User: The target is a DUF3240 domain-containing protein from Bacteroidia: MKLIYCTCNVSMLETLVEIIEEEKISEYQIVEQVLAKSRRSEPRLNTAVWPGYNSAVFMQVNDEEKVINFVNRIKEVNGSIFNPAELITVCVWKLDDYIFE
The starting antibody Fv, heavy and light: VH: QVQLVQSGGEVKKPGASVKVSCKASGYTFTEHLISWVRQAPGQGLEWMGWINPYNGVPNYEQKFQGRVTMTTDTSTGTAYMELRSLTSDDTAVYYCARDDRVYKNGSFKFVMGVWGQGTTVTVSS VL: DIQLTQSPDSLAVSLGERATINCKSSQSLVSSVTGNQLLAWYQQKPGQPPKLLIYWASTRHSGVPDRFSGSGSGTDFTLTISSLQAEDVAVYYCQQLKSRSKTFGGGTKVDIK

Structure prediction before any mutation:
């Protein structure tokens, strides 16, 4: 079982959710507004100096093939981005325990 | 005046390779993806992939993975598509197209807003 | 993955009459996030490259005459030419904007009757 965590600019949330649905990932939770800073882009802290915010999505995925395919799809999307603020960040964790809801 | 001008038609034998060029002008070359689309005689449109001239990263349609190479030369504003191990099924008109962003409701998608004139590639023995 | 089926395969219409082209998707082309309709239409005149006509199912691209309109939602989409002109003789393709692959419909040929 893996936990996948993605963050992106709010403009990329549609693309991210489309990939989640195409890869048949059935368990995900959306956090609409996340304040963020990443190494290669300006902060998005929802302030006058650093305007804007990100969205985040958590996914619980049991199928290893889906995890690999999802990550590869995100890599492909990031390859088509010209603006670093639009890059999607992906983190994947192994879960020690998972209670099915 | 945004233009995409492609190289001339080519006749190839089976097993050869072809490399088609697409010279872009009238815009900042590194700010738009370039798609390649082919059309066999009397058939519909088939997307082959795109390349991002900003970072040089291509994205190939699965059918062409392993046979196609897309590259760019940012100093000349030119995109290239090379297709290897040609067969008669590869006889087609090959188009380059500039992908444009279109925005709605805080999101965007890419559409092919500007097309080259096409390059006829004929594969015959 | 997403299949697009156009109908009819060919259509003959008298000058000044209405032409109607259908595109059906194997999956919904409605964004679950934005509600956007993820479909585009292209025109290809004989001997020419394709030309973008419509995106977001109903938004005309710059320079496209008002006689071209797009409609539909979900899985069923329509391109309408309200008064066919001689220069509208072409093959028309729908394209889905949802998935990674740029999938096109098989095309609909429009001729003058």
């Amino acid at each position: 079982m893996k936990l996948i965590y993605c963050t992106c600019n709010v403009s990329m949330l549609e693309t991210l959710v489309e990939i989640i649905e195409e890869e048949k990932i059935s368990e995900y939770q959306i956090v609409e507004q996340v304040l963020a800073k990443s190494r290669r882009s300006e902060p998005r802290l929802n302030t006058a100096v650093w305007p804007g915010y990100n969205s985040a999505v958590f996914m619980q995925v049991n199928d290893e093939e889906k995890v690999i395919n999802f990550v590869n799809r995100i890599k492909e999307v990031n390859g088509s981005i010209f603006n670093p603020a639009e890059l999607i960040t992906v983190c994947v964790w192994k879960l020690d325990d998972y209670i099915f809801e | 005046q945004v233009q995409l001008v492609q190289s001339g038609g080519e006749v190839k034998k089976p097993g050869a390779s072809v490399k088609v060029s697409c010279k872009a002008s009238g815009y900042t070359f590194t700010e738009h993806l370039i798609s390649w689309v082919r059309q066999a005689p009397g058939q519909g449109l088939e997307w082959m992939g795109w390349i991002n001239p900003y970072n040089g990263v291509p994205n190939y349609e699965q059918k062409f993975q392993g046979r196609v190479t897309m590259t760019t030369d940012t100093s000349t504003g030119t995109a290239y598509m090379e297709l290897r191990s040609l067969t008669s099924d590869d006889t087609a008109v090959y188009y380059c197209a500039r992908d444009d962003r279109v925005y709605k409701n805080g999101s965007f998608k890419f559409v092919m807003g500007v097309w080259g004139q096409g390059t006829t590639v004929t594969v015959s023995s | 993955d997403i299949q697009l089926t156009q109908s009819p395969d060919s259509l003959a219409v008298s000058l000044g009459e209405r032409a109607t082209i259908n595109c059906k998707s194997s999956q919904s082309l409605v964004s679950s996030v934005t509600g956007n309709q993820l479909l585009a239409w292209y025109q290809q005149k004989p001997g020419q490259p394709p030309k973008l006509l419509i995106y977001w199912a109903s938004t005309r691209h710059s320079g496209v005459p008002d006689r071209f309109s797009g409609s539909g939602s979900g899985t069923d989409f329509t391109l309408t030419i309200s008064s066919l002109q001689a220069e509208d003789v072409a093959v028309y393709y729908c394209q889905q904007l949802k998935s990674r692959s740029k999938t096109f419909g098989g095309g609909t040929k429009v001729d003058i009757k």
Where do they meet?

Reply: The light chain faces an acidic helix carrying target Glu14, Glu18 and Glu21, and also reaches target Arg73 and Glu76. Heavy CDR-H1 and CDR-H2 cover target Gly79, Ser80 and Phe82, while CDR-H3 reaches target Met12, Glu14, Glu18 and Glu86. Numbering is sequential along each chain. Every structure and binding effect here comes from prediction, not laboratory measurement. Each design is compared with the reference, the best so far, initially the starting antibody.

User: Are heavy H32N, Y54N and K109R likely to make the binder stickier?

Reply: No, likely about unchanged. Heavy position 32 still grazes target Phe82, and Asn54 rests against it as tyrosine does. Heavy Arg109 trades lysine's salt bridge with target Glu18 for one with Glu14 and a hydrogen bond to Thr15. Light Lys98 picks up Glu18, so the exchanges may balance. The reference stays.

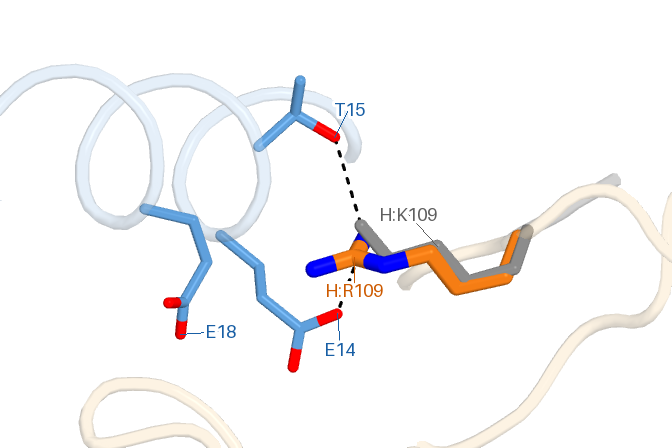
Heavy K109R, old side chain gray and new orange, with target Glu14, Thr15 and Glu18 in blue. Here and below, any dashes link polar atoms that lie close in one sampled model; the text counts only contacts that most of the models share.

User: What is the expected binding outcome of heavy N59H with light T34K?

Reply: Probably greatly diminished binding, with no reliable placement on the target. In the reference, heavy Asn59 only brushes target Glu76, while light Thr34 hydrogen-bonds to target Glu14. Lysine may be too long for that close contact despite its favorable charge, but either edit could be responsible.

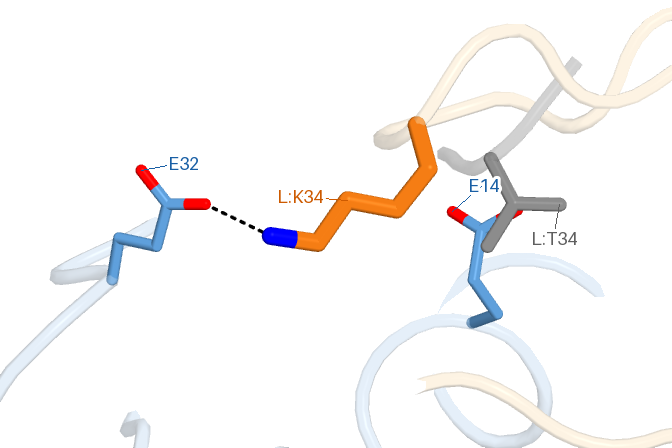
Light T34K with target Glu14 and Glu32.

User: Are heavy Y54F, S107R and F110M likely to harm binding?

Reply: Yes, likely very harmful, and the complex becomes uncertain. Heavy Tyr54 normally lies against target Phe82, Phe110 skims target Ser80, and Ser107 hydrogen-bonds to target Glu14. Arginine could crowd the space serine fills, though the edits cannot be separated.

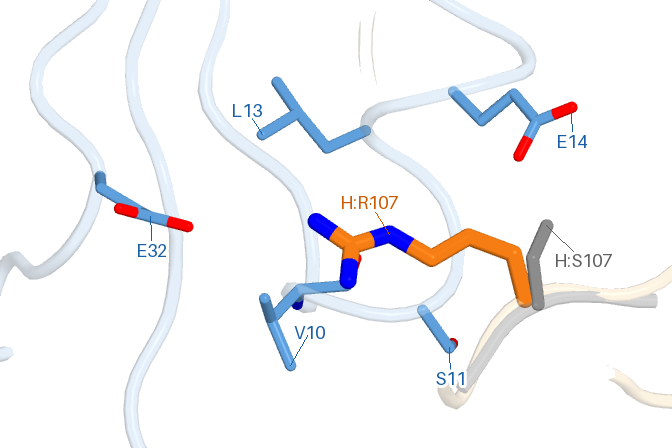
Heavy S107R with target Val10, Ser11, Leu13, Glu14 and Glu32.

User: Is predicted binding better after heavy S107Y alone, or not?

Reply: Not. It is far worse, without a dependable binding arrangement. Tyrosine keeps a hydroxyl but holds it at the end of a large ring. This CDR-H3 position apparently needs a small side chain to sit close to target Glu14.

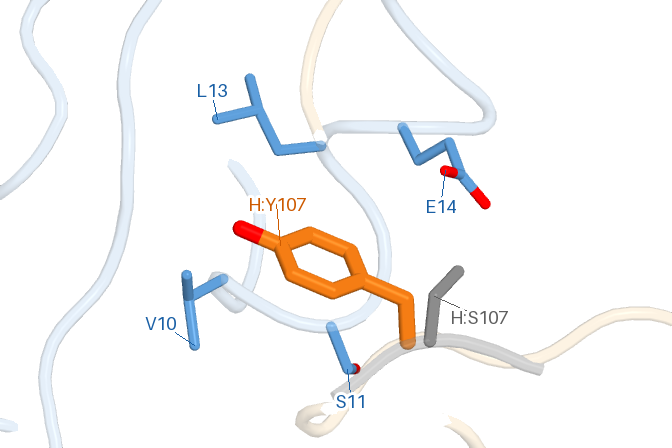
Heavy S107Y with target Val10, Ser11, Leu13 and Glu14.

User: Does predicted binding survive heavy K104P intact?

Reply: No, it weakens. Neither residue steadily touches the target, but proline restricts the backbone and may reshape CDR-H3. Heavy Ser107 loses contact with target Glu14, and light Ser31 shifts its hydrogen bond from Glu14 to Glu18. New contacts from heavy Tyr54 to target Ile81 and heavy Arg101 to target Phe82 apparently fail to compensate.

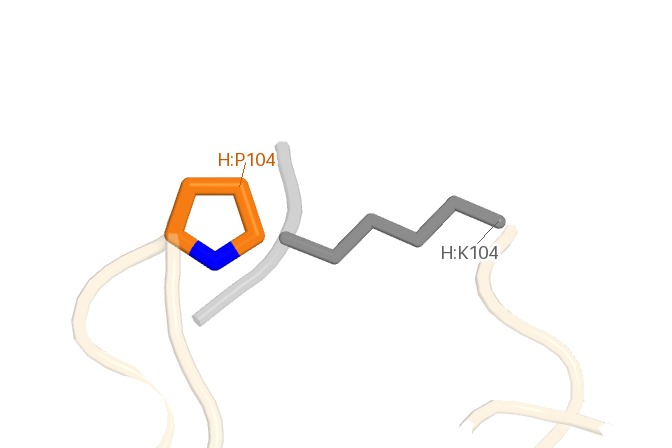
Heavy K104P, with the old binder laid onto the new pose and no target residue close enough to draw.

User: Gain, loss or no change from heavy F108H and K109H with light S99R?

Reply: A large predicted loss, with no convincing complex. Heavy Phe108 normally lies against target Met12 and Glu86, and Lys109 pairs with target Glu18. Histidine is more polar than the first and, being mostly uncharged, a poor substitute for the second. Light position 99, at the fringe near target Glu22, also changes, so the blame is unresolved.

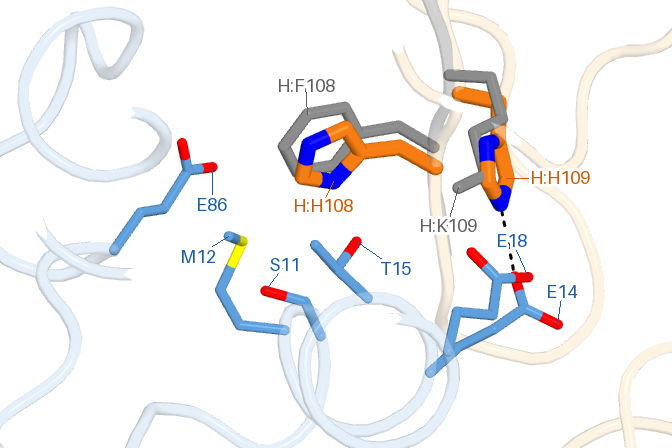
Heavy F108H and K109H with target Ser11, Met12, Glu14, Thr15, Glu18 and Glu86.

User: Is heavy L33M likely to make the binder stickier?

Reply: No, likely far less sticky, and its position on the target becomes unclear. Heavy Leu33 in CDR-H1 nestles against target Ser80 and Phe82. Methionine is also hydrophobic, but longer and unbranched, which suggests that leucine's shape matters.

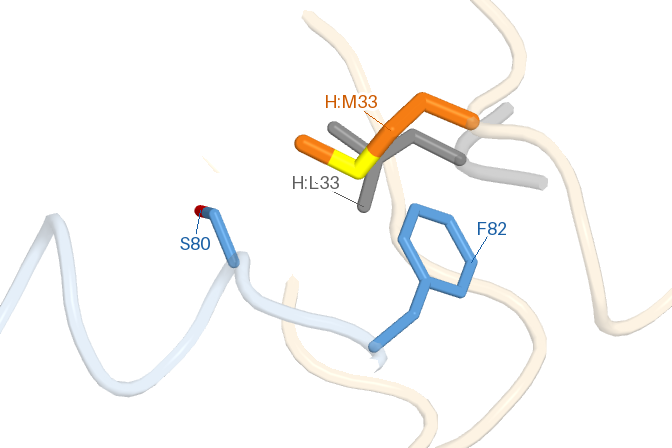
Heavy L33M with target Ser80 and Phe82.

User: What is the expected outcome of heavy E31N and K109R with light V33I?

Reply: Probably much poorer binding, with no trustworthy docking. In the reference, heavy Glu31 grazes target Phe82, heavy Lys109 pairs with target Glu18, and light Val33 covers target Leu13, Glu14 and Val17. K109R appeared earlier without a net penalty, which casts suspicion on the other edits or the combination.

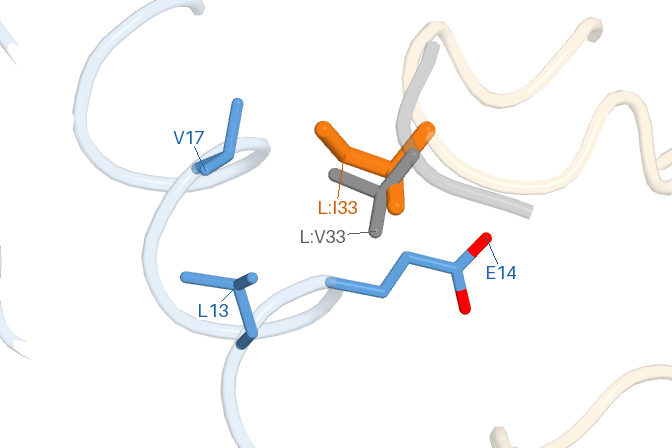
Light V33I with target Leu13, Glu14 and Val17.

User: Are light S99K and R100K likely to be harmful?

Reply: Yes, likely severely, leaving no credible complex. In CDR-L3, Ser99 lies at the edge of target Glu22, while Arg100 forms a salt bridge with target Glu76 and leans on target Arg73 despite their like charges. Lysine lacks arginine's flat, stackable tip, which may matter, although S99K could also contribute.

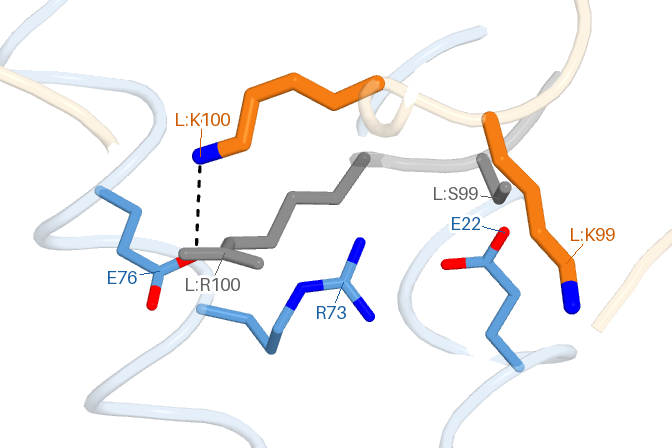
Light R100K and S99K with target Glu22, Arg73 and Glu76.

User: Is predicted binding better after light L38H, or not?

Reply: Better, yes, and this becomes the reference. Light Leu38 in CDR-L1 scarcely reaches target Glu14 and Glu18, whereas histidine hydrogen-bonds to both. Light Arg100 also gains a backbone hydrogen bond with target Glu22. Removing a bulky, greasy side chain from beside these carboxylates plausibly helps, and the new bonds may add to that.

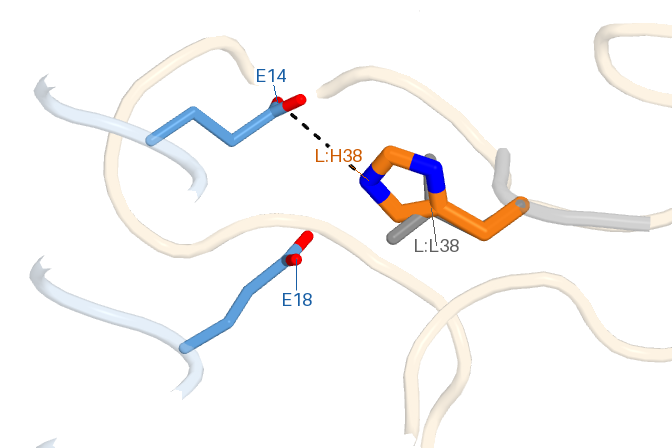
Light L38H with target Glu14 and Glu18.

User: Does predicted binding survive heavy S107D with light S32A?

Reply: No, it weakens sharply and the binder shifts. Heavy Asp107 abandons target Glu14, hydrogen-bonds to Thr15 and sits near the like-charged Glu18. Light Ala32 cannot keep serine's hydrogen bond to target Glu21. Heavy Lys109 loses its salt bridge and ends up near target Arg73, while heavy Trp50 loses a hydrogen bond to target Ser80. Despite some new contacts, repulsion and lost bonds could both contribute.

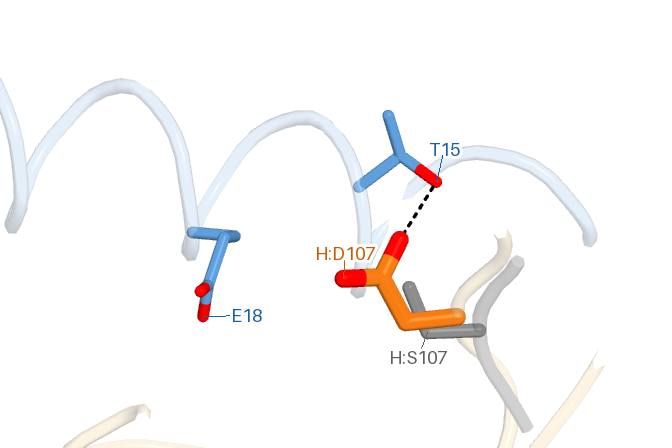
Heavy S107D with target Thr15 and Glu18, the old binder laid onto the new pose.

User: Gain, loss or no change from heavy E31I?

Reply: A predicted loss. Glutamate and isoleucine both only brush target Phe82 from CDR-H1, so the contacts do not explain it.

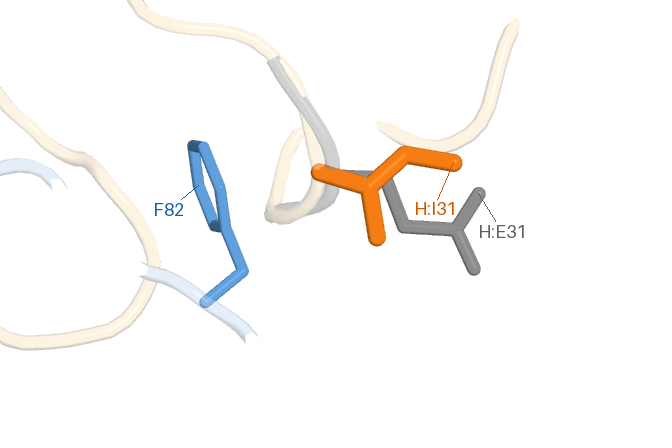
Heavy E31I with target Phe82.

User: Are heavy Y54E and V57F likely to make the binder stickier?

Reply: Yes, likely stickier, and both join light His38 in the reference. In CDR-H2, Glu54 keeps tyrosine's contact with target Phe82. Phe57 retains valine's contact with target Gly79 and extends to Glu76. A broad ring suits the exposed backbone at a glycine and may explain the gain, but neither edit is tested alone.

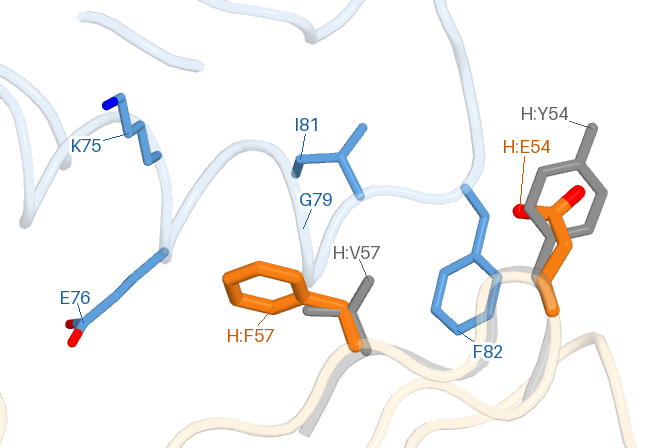
Heavy V57F and Y54E with target Lys75, Glu76, Gly79, Ile81 and Phe82.

User: What is the expected outcome of heavy F108I and K109R with light K98R?

Reply: Probably a steep drop in binding, with no well-defined complex. The edits replace the ring against target Met12 and both lysines beside target Glu18. Charge is preserved, so shape may be the problem. This is another poor result involving heavy Phe108, though again in company.

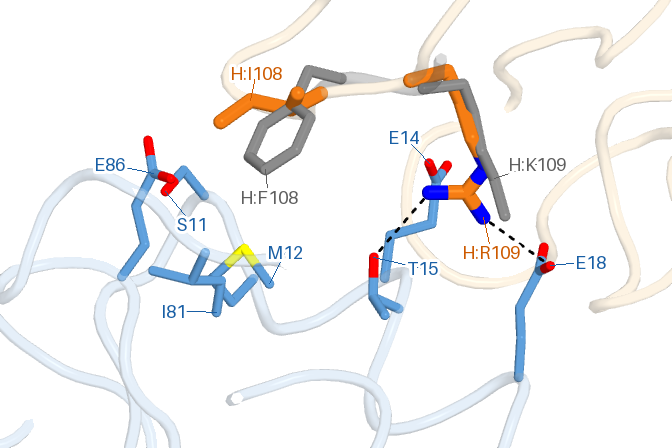
Heavy F108I and K109R with target Ser11, Met12, Glu14, Thr15, Glu18, Ile81 and Glu86.

User: Is light V33I alone likely to be harmful?

Reply: No, likely neutral, so the reference keeps valine. Isoleucine covers the same target Leu13, Glu14 and Val17, and its extra carbon seems to fit without benefit. It is therefore unlikely to be the sole cause of the earlier loss with heavy E31N and K109R.

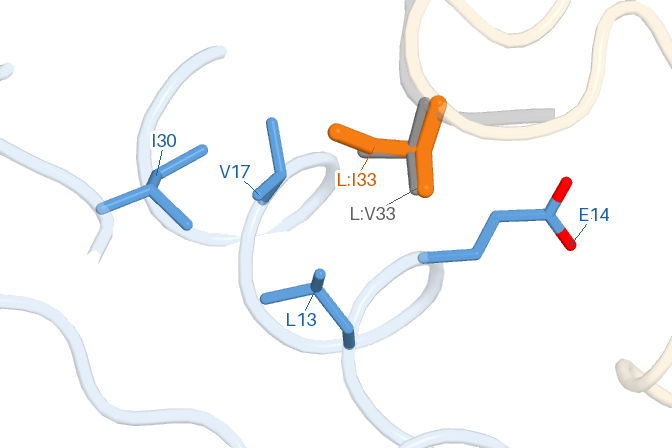
Light V33I with target Leu13, Glu14, Val17 and Ile30.

User: Is predicted binding better after heavy L33R and F57I with light T34N, or not?

Reply: Not. It is much worse. Heavy Arg33 has little of leucine's contact with target Ser80 and Phe82, and heavy Ile57 keeps target Gly79 but loses Glu76. Light Asn34 gives up threonine's hydrogen bond to target Glu14, and heavy Trp50 loses its bond to Ser80. The damage may be shared, although position 33 again appears to prefer leucine.

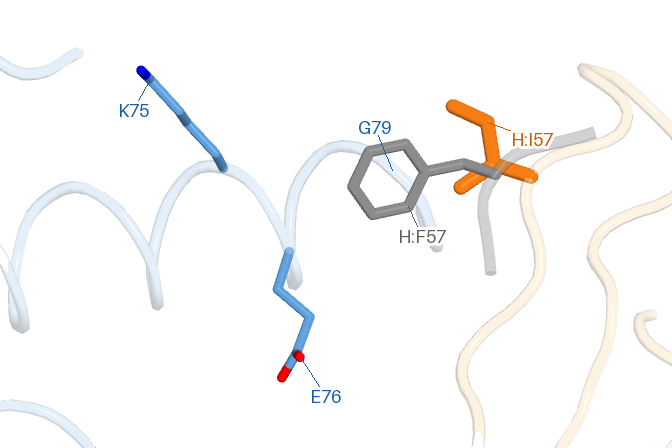
Heavy F57I with target Lys75, Glu76 and Gly79.

User: Does predicted binding survive light S32N, H38P and S99Y intact?

Reply: Yes, and it improves, making this the reference. Light Asn32 preserves serine's hydrogen bond to target Glu21, and Tyr99 lies against target Glu22, which serine hardly reaches. Pro38 has no steady target contact, so histidine's bonds to target Glu14 and Glu18 appear dispensable here. Tyrosine's added surface or proline's stiffening of CDR-L1 could help, but no edit is isolated.

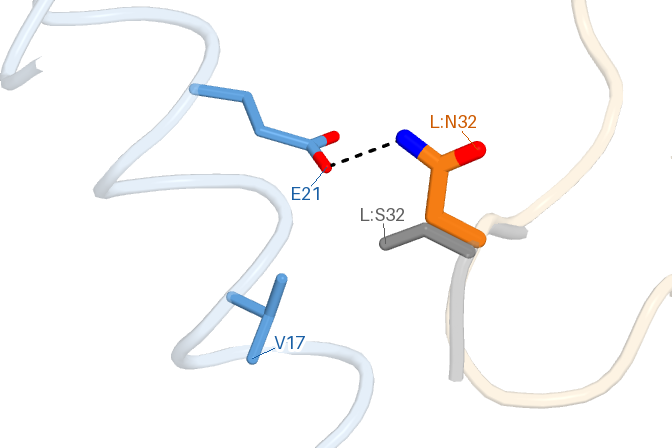
Light S32N with target Val17 and Glu21.

User: Which design is best overall?

Reply: That last one, carrying heavy Y54E and V57F and light S32N, L38P and S99Y relative to the start. It is predicted to bind far better, with a confidently modelled interface.
Its sequence: VH: QVQLVQSGGEVKKPGASVKVSCKASGYTFTEHLISWVRQAPGQGLEWMGWINPENGFPNYEQKFQGRVTMTTDTSTGTAYMELRSLTSDDTAVYYCARDDRVYKNGSFKFVMGVWGQGTTVTVSS VL: DIQLTQSPDSLAVSLGERATINCKSSQSLVSNVTGNQPLAWYQQKPGQPPKLLIYWASTRHSGVPDRFSGSGSGTDFTLTISSLQAEDVAVYYCQQLKYRSKTFGGGTKVDIK

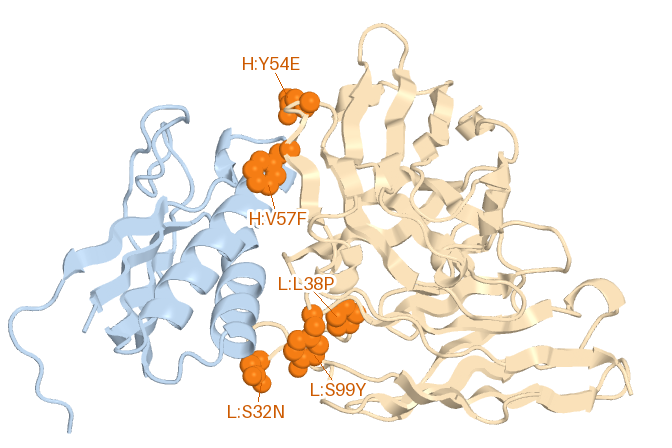
The whole final complex, target pale blue and binder pale orange, with side chains that differ from the start as orange spheres.

User: What does this target want from a binder?

Reply: Along the acidic helix, the predictions favor small hydroxyl side chains at heavy 107 and light 31 and 34 for target Glu14, and a hydrogen-bonding serine or asparagine at light 32 for Glu21. Valine or isoleucine at light 33 covers target Leu13 and Val17. Positive charges remain at heavy Lys109, heavy Arg101 and light Arg100, pairing with target Glu18, Glu86 and Glu76 respectively.

Around target Gly79 to Phe82, they favor heavy Leu33, supported by Trp50, Asn52 and Asn55, which go unedited. Rings at heavy 108, heavy 57 and light 99 seem to suit target Met12, Gly79 and Glu22 respectively, though that evidence comes from combined edits. Heavy 54 and light 38 appear more permissive.

The predictions argue against bulk at heavy 107, replacing heavy Leu33, proline at heavy 104 and isoleucine at heavy 31, and less conclusively against negative charge at heavy 107. Adding positive charge is no shortcut: even on this acidic surface, close fit appears to matter more.